Designing a nanobody against a DUF4351 domain-containing protein from Thermosynechococcus

Target sequence: AREEGLQQGLQQGLQQGLQQGLQQGLQEGEVLVVLRLLRRRFGSVPRELEECIRHLSPNQIEALAEALLDFTDLEEVFAWLNRSA

Starting nanobody, numbered sequentially along the chain: QVQLVESGGGLVQAGDSLRLSCAASGRTDLIVAIAWFRQAPGKEREFVAAIKSIIGPTYYADSVRGRFTISKDNAKNTVNLRMNSLKSEDTAIYYCAAHVSLDDYNIYDEDEYDYWGQGTQVTVSS

Predicted structure:
Amino acid sequence: AREEGLQQGLQQGLQQGLQQGLQQGLQEGEVLVVLRLLRRRFGSVPRELEECIRHLSPNQIEALAEALLDFTDLEEVFAWLNRSA
Amino acid sequence: QVQLVESGGGLVQAGDSLRLSCAASGRTDLIVAIAWFRQAPGKEREFVAAIKSIIGPTYYADSVRGRFTISKDNAKNTVNLRMNSLKSEDTAIYYCAAHVSLDDYNIYDEDEYDYWGQGTQVTVSS
């Protein structure tokens, strides 16, 4: 009984860790793509703005990616983030 | 164009608490950081506390750390400074200021701040 509880707890922990790792990896990938696109479009991305982007939720990162082509400068990107926060 | 209006100043006794508020209007979506500065009679204006708009890290002068707390209310576009355990040396005009540039900046340096309120007087009697 104690051994079965330990085995079940380890299996649940591994499954949860894999799900969390996959979700984190997907989010990190989205951030990197967004930053690459912003750098390609606008040159450099100020550290203040990059830091904000790295703290966005998954929904916010996806919304930023969808809006990215509509921006004319990085100030508009920051303002958009500020209104979305 | 950002406008800032401070409120909450007054006359209190040493050991009392006060809460200052800074109301922002206009292009508040451009604000990178809001800070409080203060100027006592005959002294230079000095940094008190700051908060960044999106992520929210807070910064404090050593003289107020542990006694003052800066916070923001995004719904009301206000930044608050809760001042506890006030001392006579806290007597000053308190100014709210906003930084709006994405360029590298020193959050403690008053020259980084583009917009300023008119100030509110805090007087702490002993």
């Amino acid at each position: 009984a104690r051994e079965e509880g330990l085995q079940q707890g380890l299996q649940q922990g591994l499954q949860q860790g894999l799900q969390q790792g996959l979700q984190q990896g997907l989010q990190e990938g989205e951030v990197l793509v967004v930053l690459r696109l912003l750098r390609r479009r606008f040159g450099s991305v100020p550290r203040e703005l990059e830091e904000c982007i790295r703290h966005l939720s998954p929904n916010q990162i996806e919304a930023l990616a969808e809006a990215l082509l509509d921006f004319t400068d990085l100030e508009e990107v920051f303002a958009w983030l500020n209104r979305s926060a | 164009q950002v406008q800032l209006v401070e409120s909450g100043g007054g006359l209190v006794q040493a050991g009392d608490s006060l809460r200052l508020s800074c109301a922002a209007s206009g292009r508040t979506d451009l604000i990178v950081a809001i800070a409080w500065f203060r100027q006592a009679p005959g002294k230079e204006r000095e940094f008190v506390a700051a908060i960044k708009s999106i992520i929210g890290p807070t910064y404090y002068a050593d003289s107020v750390r542990g006694r003052f707390t800066i916070s923001k209310d995004n719904a009301k576009n206000t930044v608050n400074l809760r001042m506890n355990s006030l001392k006579s040396e806290d007597t000053a005009i308190y100014y709210c200021a906003a930084h709006v540039s994405l360029d590298d900046y020193n959050i403690y340096d008053e020259d980084e701040y583009d917009y300023w309120g008119q100030g509110t007087q805090v007087t702490v009697s002993s």

All structures and binding effects here were computed rather than measured, and they could be mistaken.

1. Owing to leucine in place of the binder's Ile54, the predicted complex weakened greatly. Ile54, in CDR2, had rested against the target's Cys52, Phe78, Leu81 and Asn82, whereas the variant could not be placed reliably. Leucine is just as hydrophobic but branches farther from the backbone, so shape probably mattered.

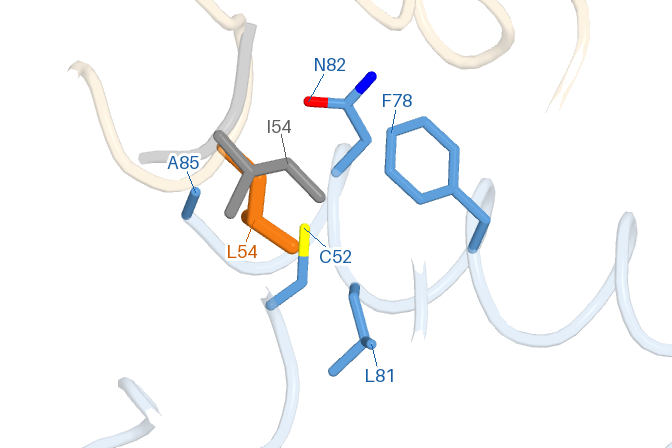
Leucine in place of Ile54 near Cys52, Phe78, Leu81 and Asn82, with the old side chain gray, the new one orange and target residues blue. Here and below, any dashes link polar atoms that lie close in one sampled model; a bond that most other predictions lack is treated as absent in the text.

2. The variant with isoleucine in place of Leu30 and leucine in place of Ile31 was predicted to bind far less tightly than the parent sequence, the best design so far. In CDR1, Leu30 had touched the target's Glu75, and Ile31 had made a backbone hydrogen bond to its Asn82. No dependable pose emerged, and neither replacement could be blamed individually.

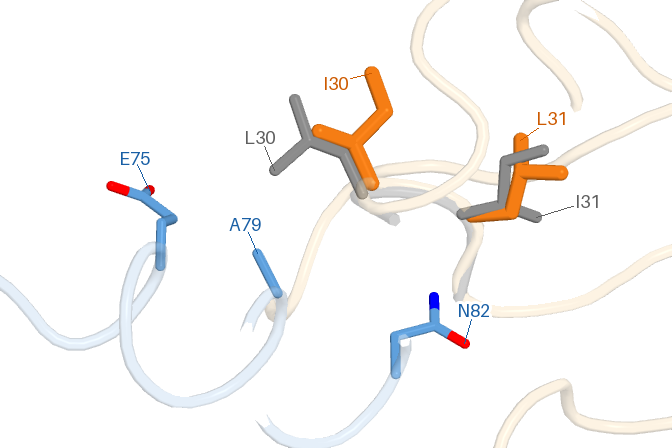
Isoleucine at 30 and leucine at 31, near the target's Glu75, Ala79 and Asn82.

3. With valine in place of Ile31 and arginine in place of Ile54, the binder ended up weaker in the model. Arg54 kept the old contacts and hydrogen-bonded to the backbone of the target's Leu81, while the binder's Arg27 gained a salt bridge to Glu76. However, Val31 lost the hydrogen bond to Asn82, and the binder's Ile55 left Glu51 and Cys52. The losses apparently outweighed the gains.

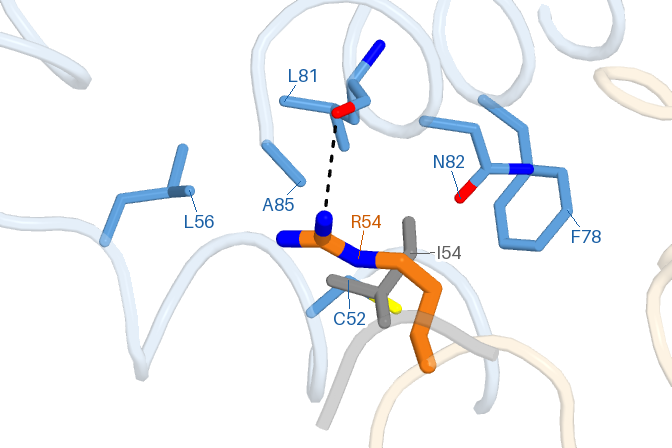
Arginine at 54, near the target's Cys52, Phe78, Leu81 and Asn82.

4. Owing to proline in place of Ile54, the modelled complex became much weaker, with no credible pose. Proline restricts the backbone and has little reach, so it may have bent CDR2 away from the target's patch around Phe78.

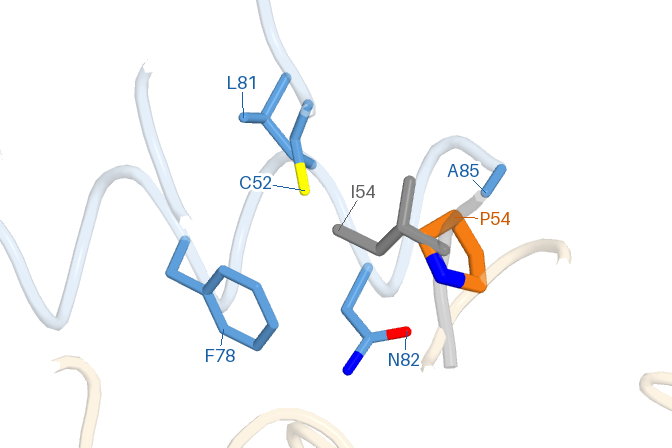
Proline at 54, overlaid on the parent's pose near the target's Cys52, Phe78 and Leu81.

5. Taken alone, valine in place of Ile54 was expected to bind about as tightly as the parent sequence, which was retained. Val54 lost the target's Leu81 but still met Cys52, Phe78 and Asn82. Like isoleucine, and unlike leucine, arginine or proline, valine branches at the beta carbon, which may be the shape this site prefers.

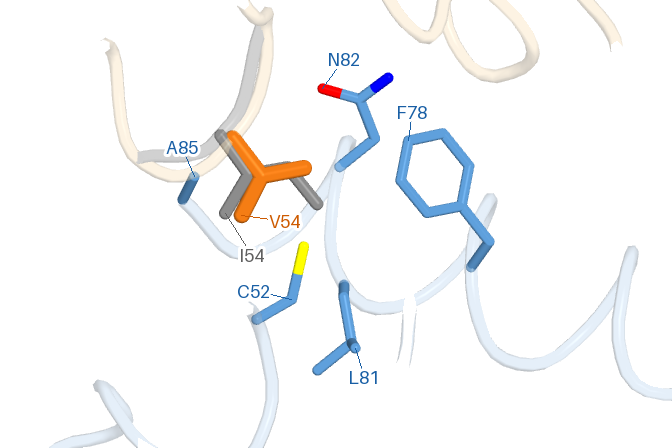
Valine at 54, near the target's Cys52, Phe78, Leu81 and Asn82.

6. Glutamate in place of Val32 left a far weaker predicted binder that lacked a convincing pose. Val32, in CDR1, had lain against the target's Glu48 and Phe78. A carboxylate there would probably be repelled by the first and poorly solvated beside the second.

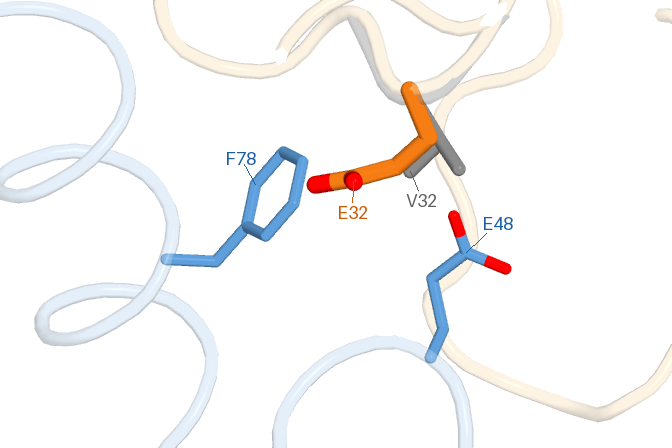
Glutamate at 32, overlaid on the parent's pose near the target's Glu48 and Phe78.

7. Owing to alanine in place of Asp29 and valine in place of Ile31, the computed complex weakened. Both CDR1 positions kept their backbone hydrogen bonds to the target's Asn82, and Ala29 still touched Ala79. The salt bridge from Asp29 to the target's Arg83 was gone, a plausible cost even though the binder's Arg27 no longer sat near that like charge.

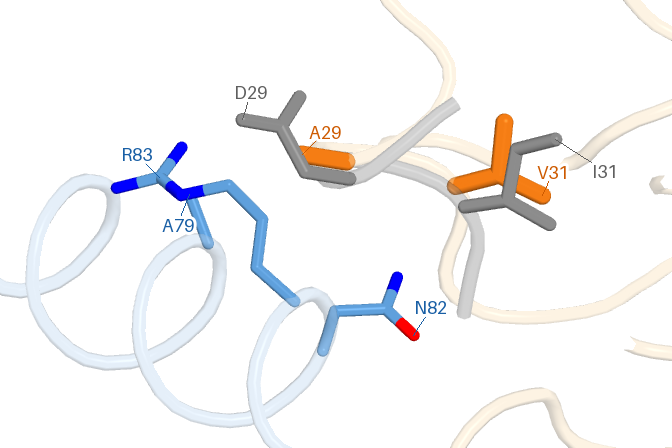
Alanine at 29 and valine at 31, near the target's Ala79, Asn82 and Arg83.

8. Taken alone, serine in place of Asp29 was predicted to bind less tightly than the parent sequence. Like alanine, serine held on to the target's Ala79 and Asn82 but lost Arg83. The binder's Arg27 again moved clear of Arg83, and its Ile55 slipped off Glu51 and Cys52. This single replacement suggested that position 29 needed a negative charge, not merely polarity.

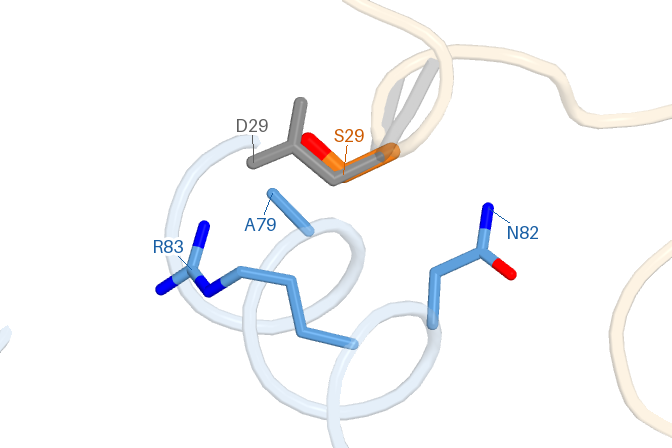
Serine at 29, near the target's Ala79, Asn82 and Arg83.

9. With glycine in place of Asp103 and phenylalanine in place of Tyr105, the binder ended up much weaker in the prediction, and its position was uncertain. In CDR3, Asp103 had no steady partner and Tyr105 only grazed the target's Glu48. Such sparse contacts did not explain the result, though glycine may have loosened the loop.

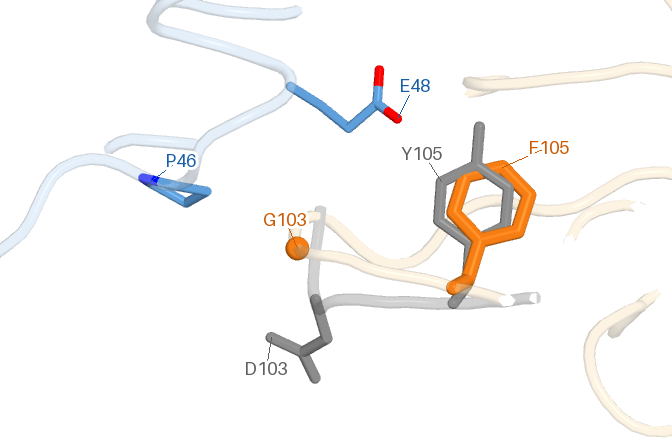
Glycine at 103 and phenylalanine at 105, near the target's Pro46 and Glu48.

10. Owing to phenylalanine in place of Ile31 and valine in place of Ile54, the predicted complex strengthened, and this variant became the parent sequence. Phe31 kept the backbone hydrogen bond to the target's Asn82, and Val54 met Cys52, Phe78 and Asn82 but not Leu81. Since valine alone had been neutral, the gain probably came from Phe31 or from the pairing. The contacts did not reveal why.

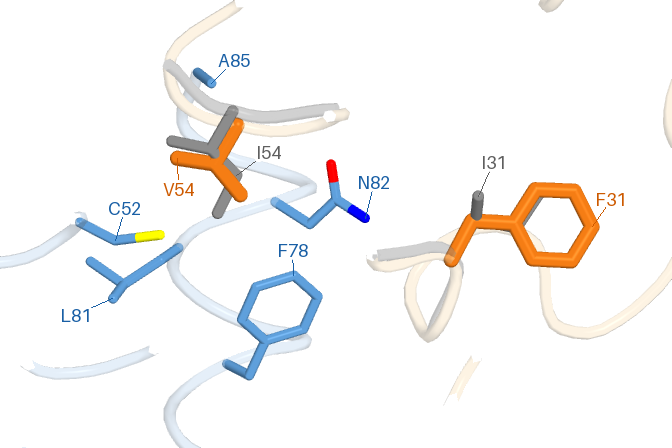
Phenylalanine at 31 and valine at 54, near the target's Cys52, Phe78, Leu81 and Asn82.

11. The variant with tyrosine in place of Lys52 and leucine in place of Ser53 was expected to bind far less tightly than the parent sequence. In CDR2, Lys52 had formed a salt bridge with the target's Glu48, and Ser53 a hydrogen bond with its Asn82. The variant found no reliable pose, perhaps because it gave up both a complementary charge and a small hydrogen-bonding side chain.

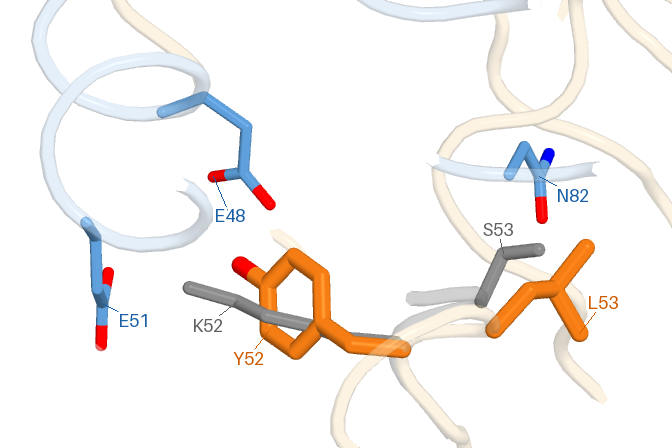
Tyrosine at 52 and leucine at 53, overlaid on the parent's pose near the target's Glu48, Glu51 and Asn82.

12. Proline in place of Val32 and asparagine in place of Asp104 gave a much weaker modelled binder with no settled position. Val32 had covered the target's Glu48 and Phe78, while Asp104, in CDR3, had formed a salt bridge with its Arg47. A distorted CDR1, the lost charge or both could have been responsible.

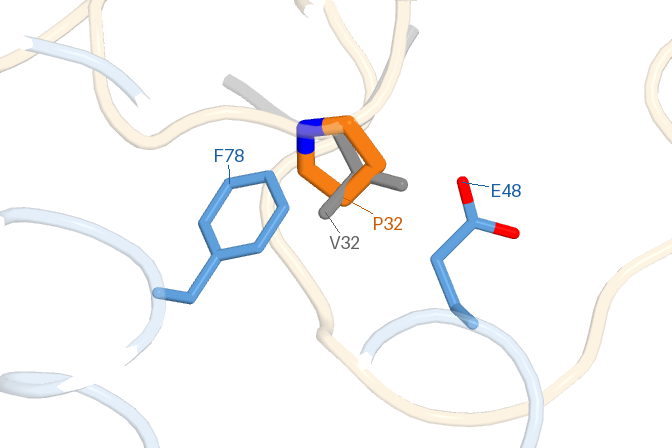
Proline at 32, overlaid on the parent's pose near the target's Glu48 and Phe78.

13. Owing to tyrosine in place of Asp29 and phenylalanine in place of Leu102, the computed complex weakened sharply and had no trustworthy pose. Tyrosine could not reproduce the salt bridge to the target's Arg83. Leu102, in CDR3, had nestled among the target's Pro46, Glu48, Glu75 and Phe78, where a rigid ring may not have fitted.

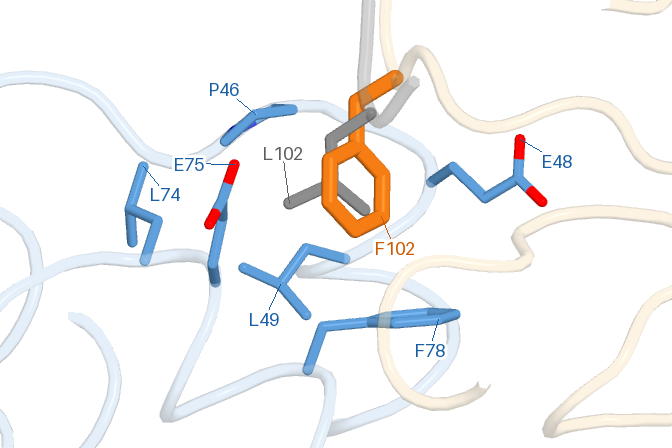
Phenylalanine at 102, near the target's Pro46, Glu48, Glu75 and Phe78.

14. Taken alone, arginine in place of Leu102 was predicted to bind far less tightly than the parent sequence, and it could not be placed with confidence. The target's nearby Glu48 and Glu75 might seem to invite a positive charge. However, leucine had also covered Pro46 and Phe78, nonpolar surfaces that probably suited a long, charged side chain poorly.

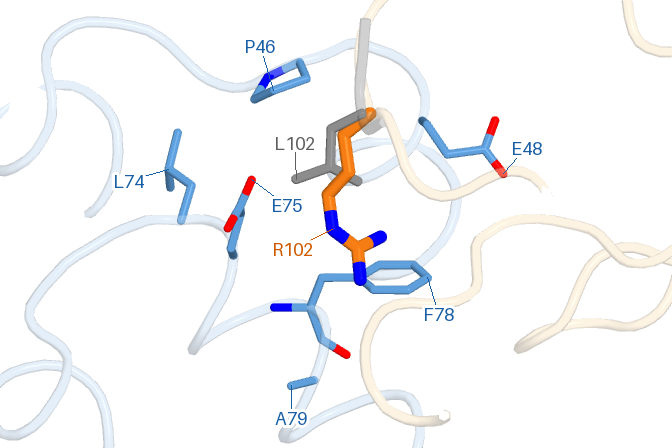
Arginine at 102, overlaid on the parent's pose near the target's Pro46, Glu48, Glu75 and Phe78.

15. With tryptophan in place of Ile55, the binder ended up stronger in the model, and the replacement was carried forward. Trp55, in CDR2, met the same target residues, Glu51, Cys52 and His55, and its broad ring presumably covered them more fully. The binder's Val54 also reached Leu81, and its Tyr105 gained a hydrogen bond to Glu48, suggesting a closer overall fit.

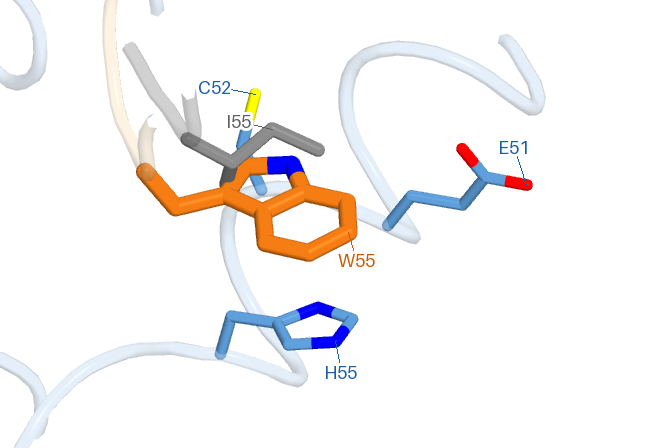
Tryptophan at 55, near the target's Glu51, Cys52 and His55.

16. Owing to phenylalanine in place of Val54 and valine in place of Leu102, the predicted complex weakened greatly. Phe54 reached the target's Leu56 and Ala85 but lost Asn82, and the shorter Val102 kept Pro46 and Phe78 but lost Glu48. The binder's Lys52 lost a salt bridge to Glu51 and its Tyr105 the hydrogen bond to Glu48, although Arg27 paired with the target's Glu76. Either replacement may have shifted the binder at the expense of these polar contacts.

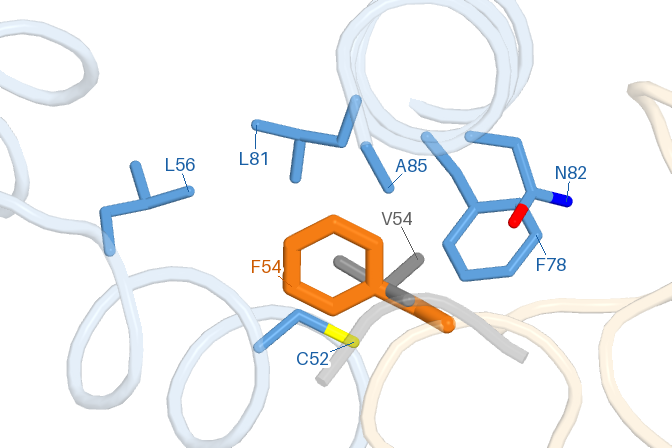
Phenylalanine at 54, near the target's Cys52, Leu56, Phe78, Leu81 and Ala85.

17. The variant with glycine in place of Arg27 and isoleucine in place of Tyr105 was expected to bind far less tightly than the parent sequence, and no firm pose emerged. Arg27, in CDR1, had only brushed the target's Ala79, whereas Tyr105 had leaned on Glu48 and hydrogen-bonded to it. Losing the tyrosine hydroxyl, as in trial 9, was a plausible cause, but it was never tested alone.

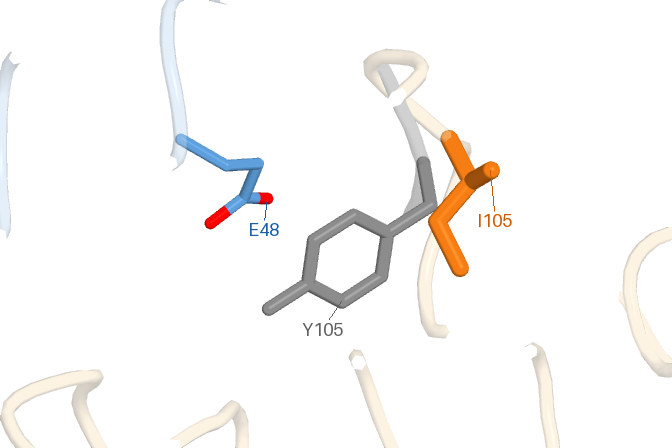
Isoleucine at 105, near the target's Glu48.

18. Proline in place of Leu102 left a far weaker predicted binder without a dependable pose. Leucine had spanned the target's Pro46, Glu48 and Phe78. Proline probably fell short of these and may also have reshaped CDR3.

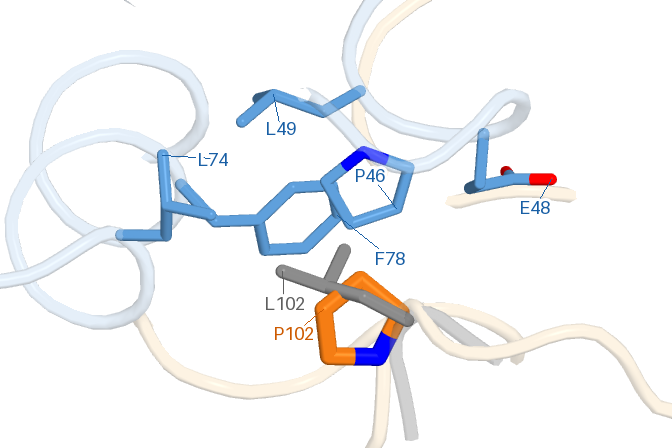
Proline at 102, overlaid near the target's Pro46, Glu48 and Phe78.

The best design came from trial 15 and carried Phe31, Val54 and Trp55. It was predicted to bind far better than the starting nanobody, with moderate confidence in the modelled interface.

Final sequence: QVQLVESGGGLVQAGDSLRLSCAASGRTDLFVAIAWFRQAPGKEREFVAAIKSVWGPTYYADSVRGRFTISKDNAKNTVNLRMNSLKSEDTAIYYCAAHVSLDDYNIYDEDEYDYWGQGTQVTVSS

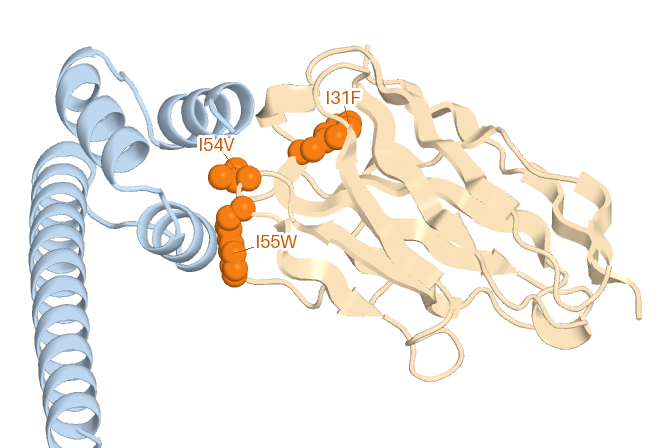
The final complex, with the target pale blue, the binder pale orange and the side chains that differ from the start as orange spheres.

The predictions favored hydrophobic side chains of particular shapes around the target's Phe78: valine at binder position 32, valine or isoleucine at 54, and leucine at 102. They also favored tryptophan at 55, over the target's Glu51, Cys52 and His55, and phenylalanine at 31, at least alongside Val54.

Around this core, the favored design matched charges, with the binder's Asp29 facing Arg83 and its Lys52 facing Glu48 and Glu51. The binder's Ser53 and the backbone at 29 and 31 hydrogen-bonded to the target's Asn82, and its Tyr105 to Glu48. The case for Lys52, Ser53 and Tyr105 rested only on contacts and paired replacements.

The predictions argued against removing the acid at 29, adding charge at 32 or 102, using leucine at 54, and putting proline at 54 or 102. Arginine or phenylalanine at 54, proline at 32, and phenylalanine or valine at 102 also fared poorly, though only in combination with other replacements.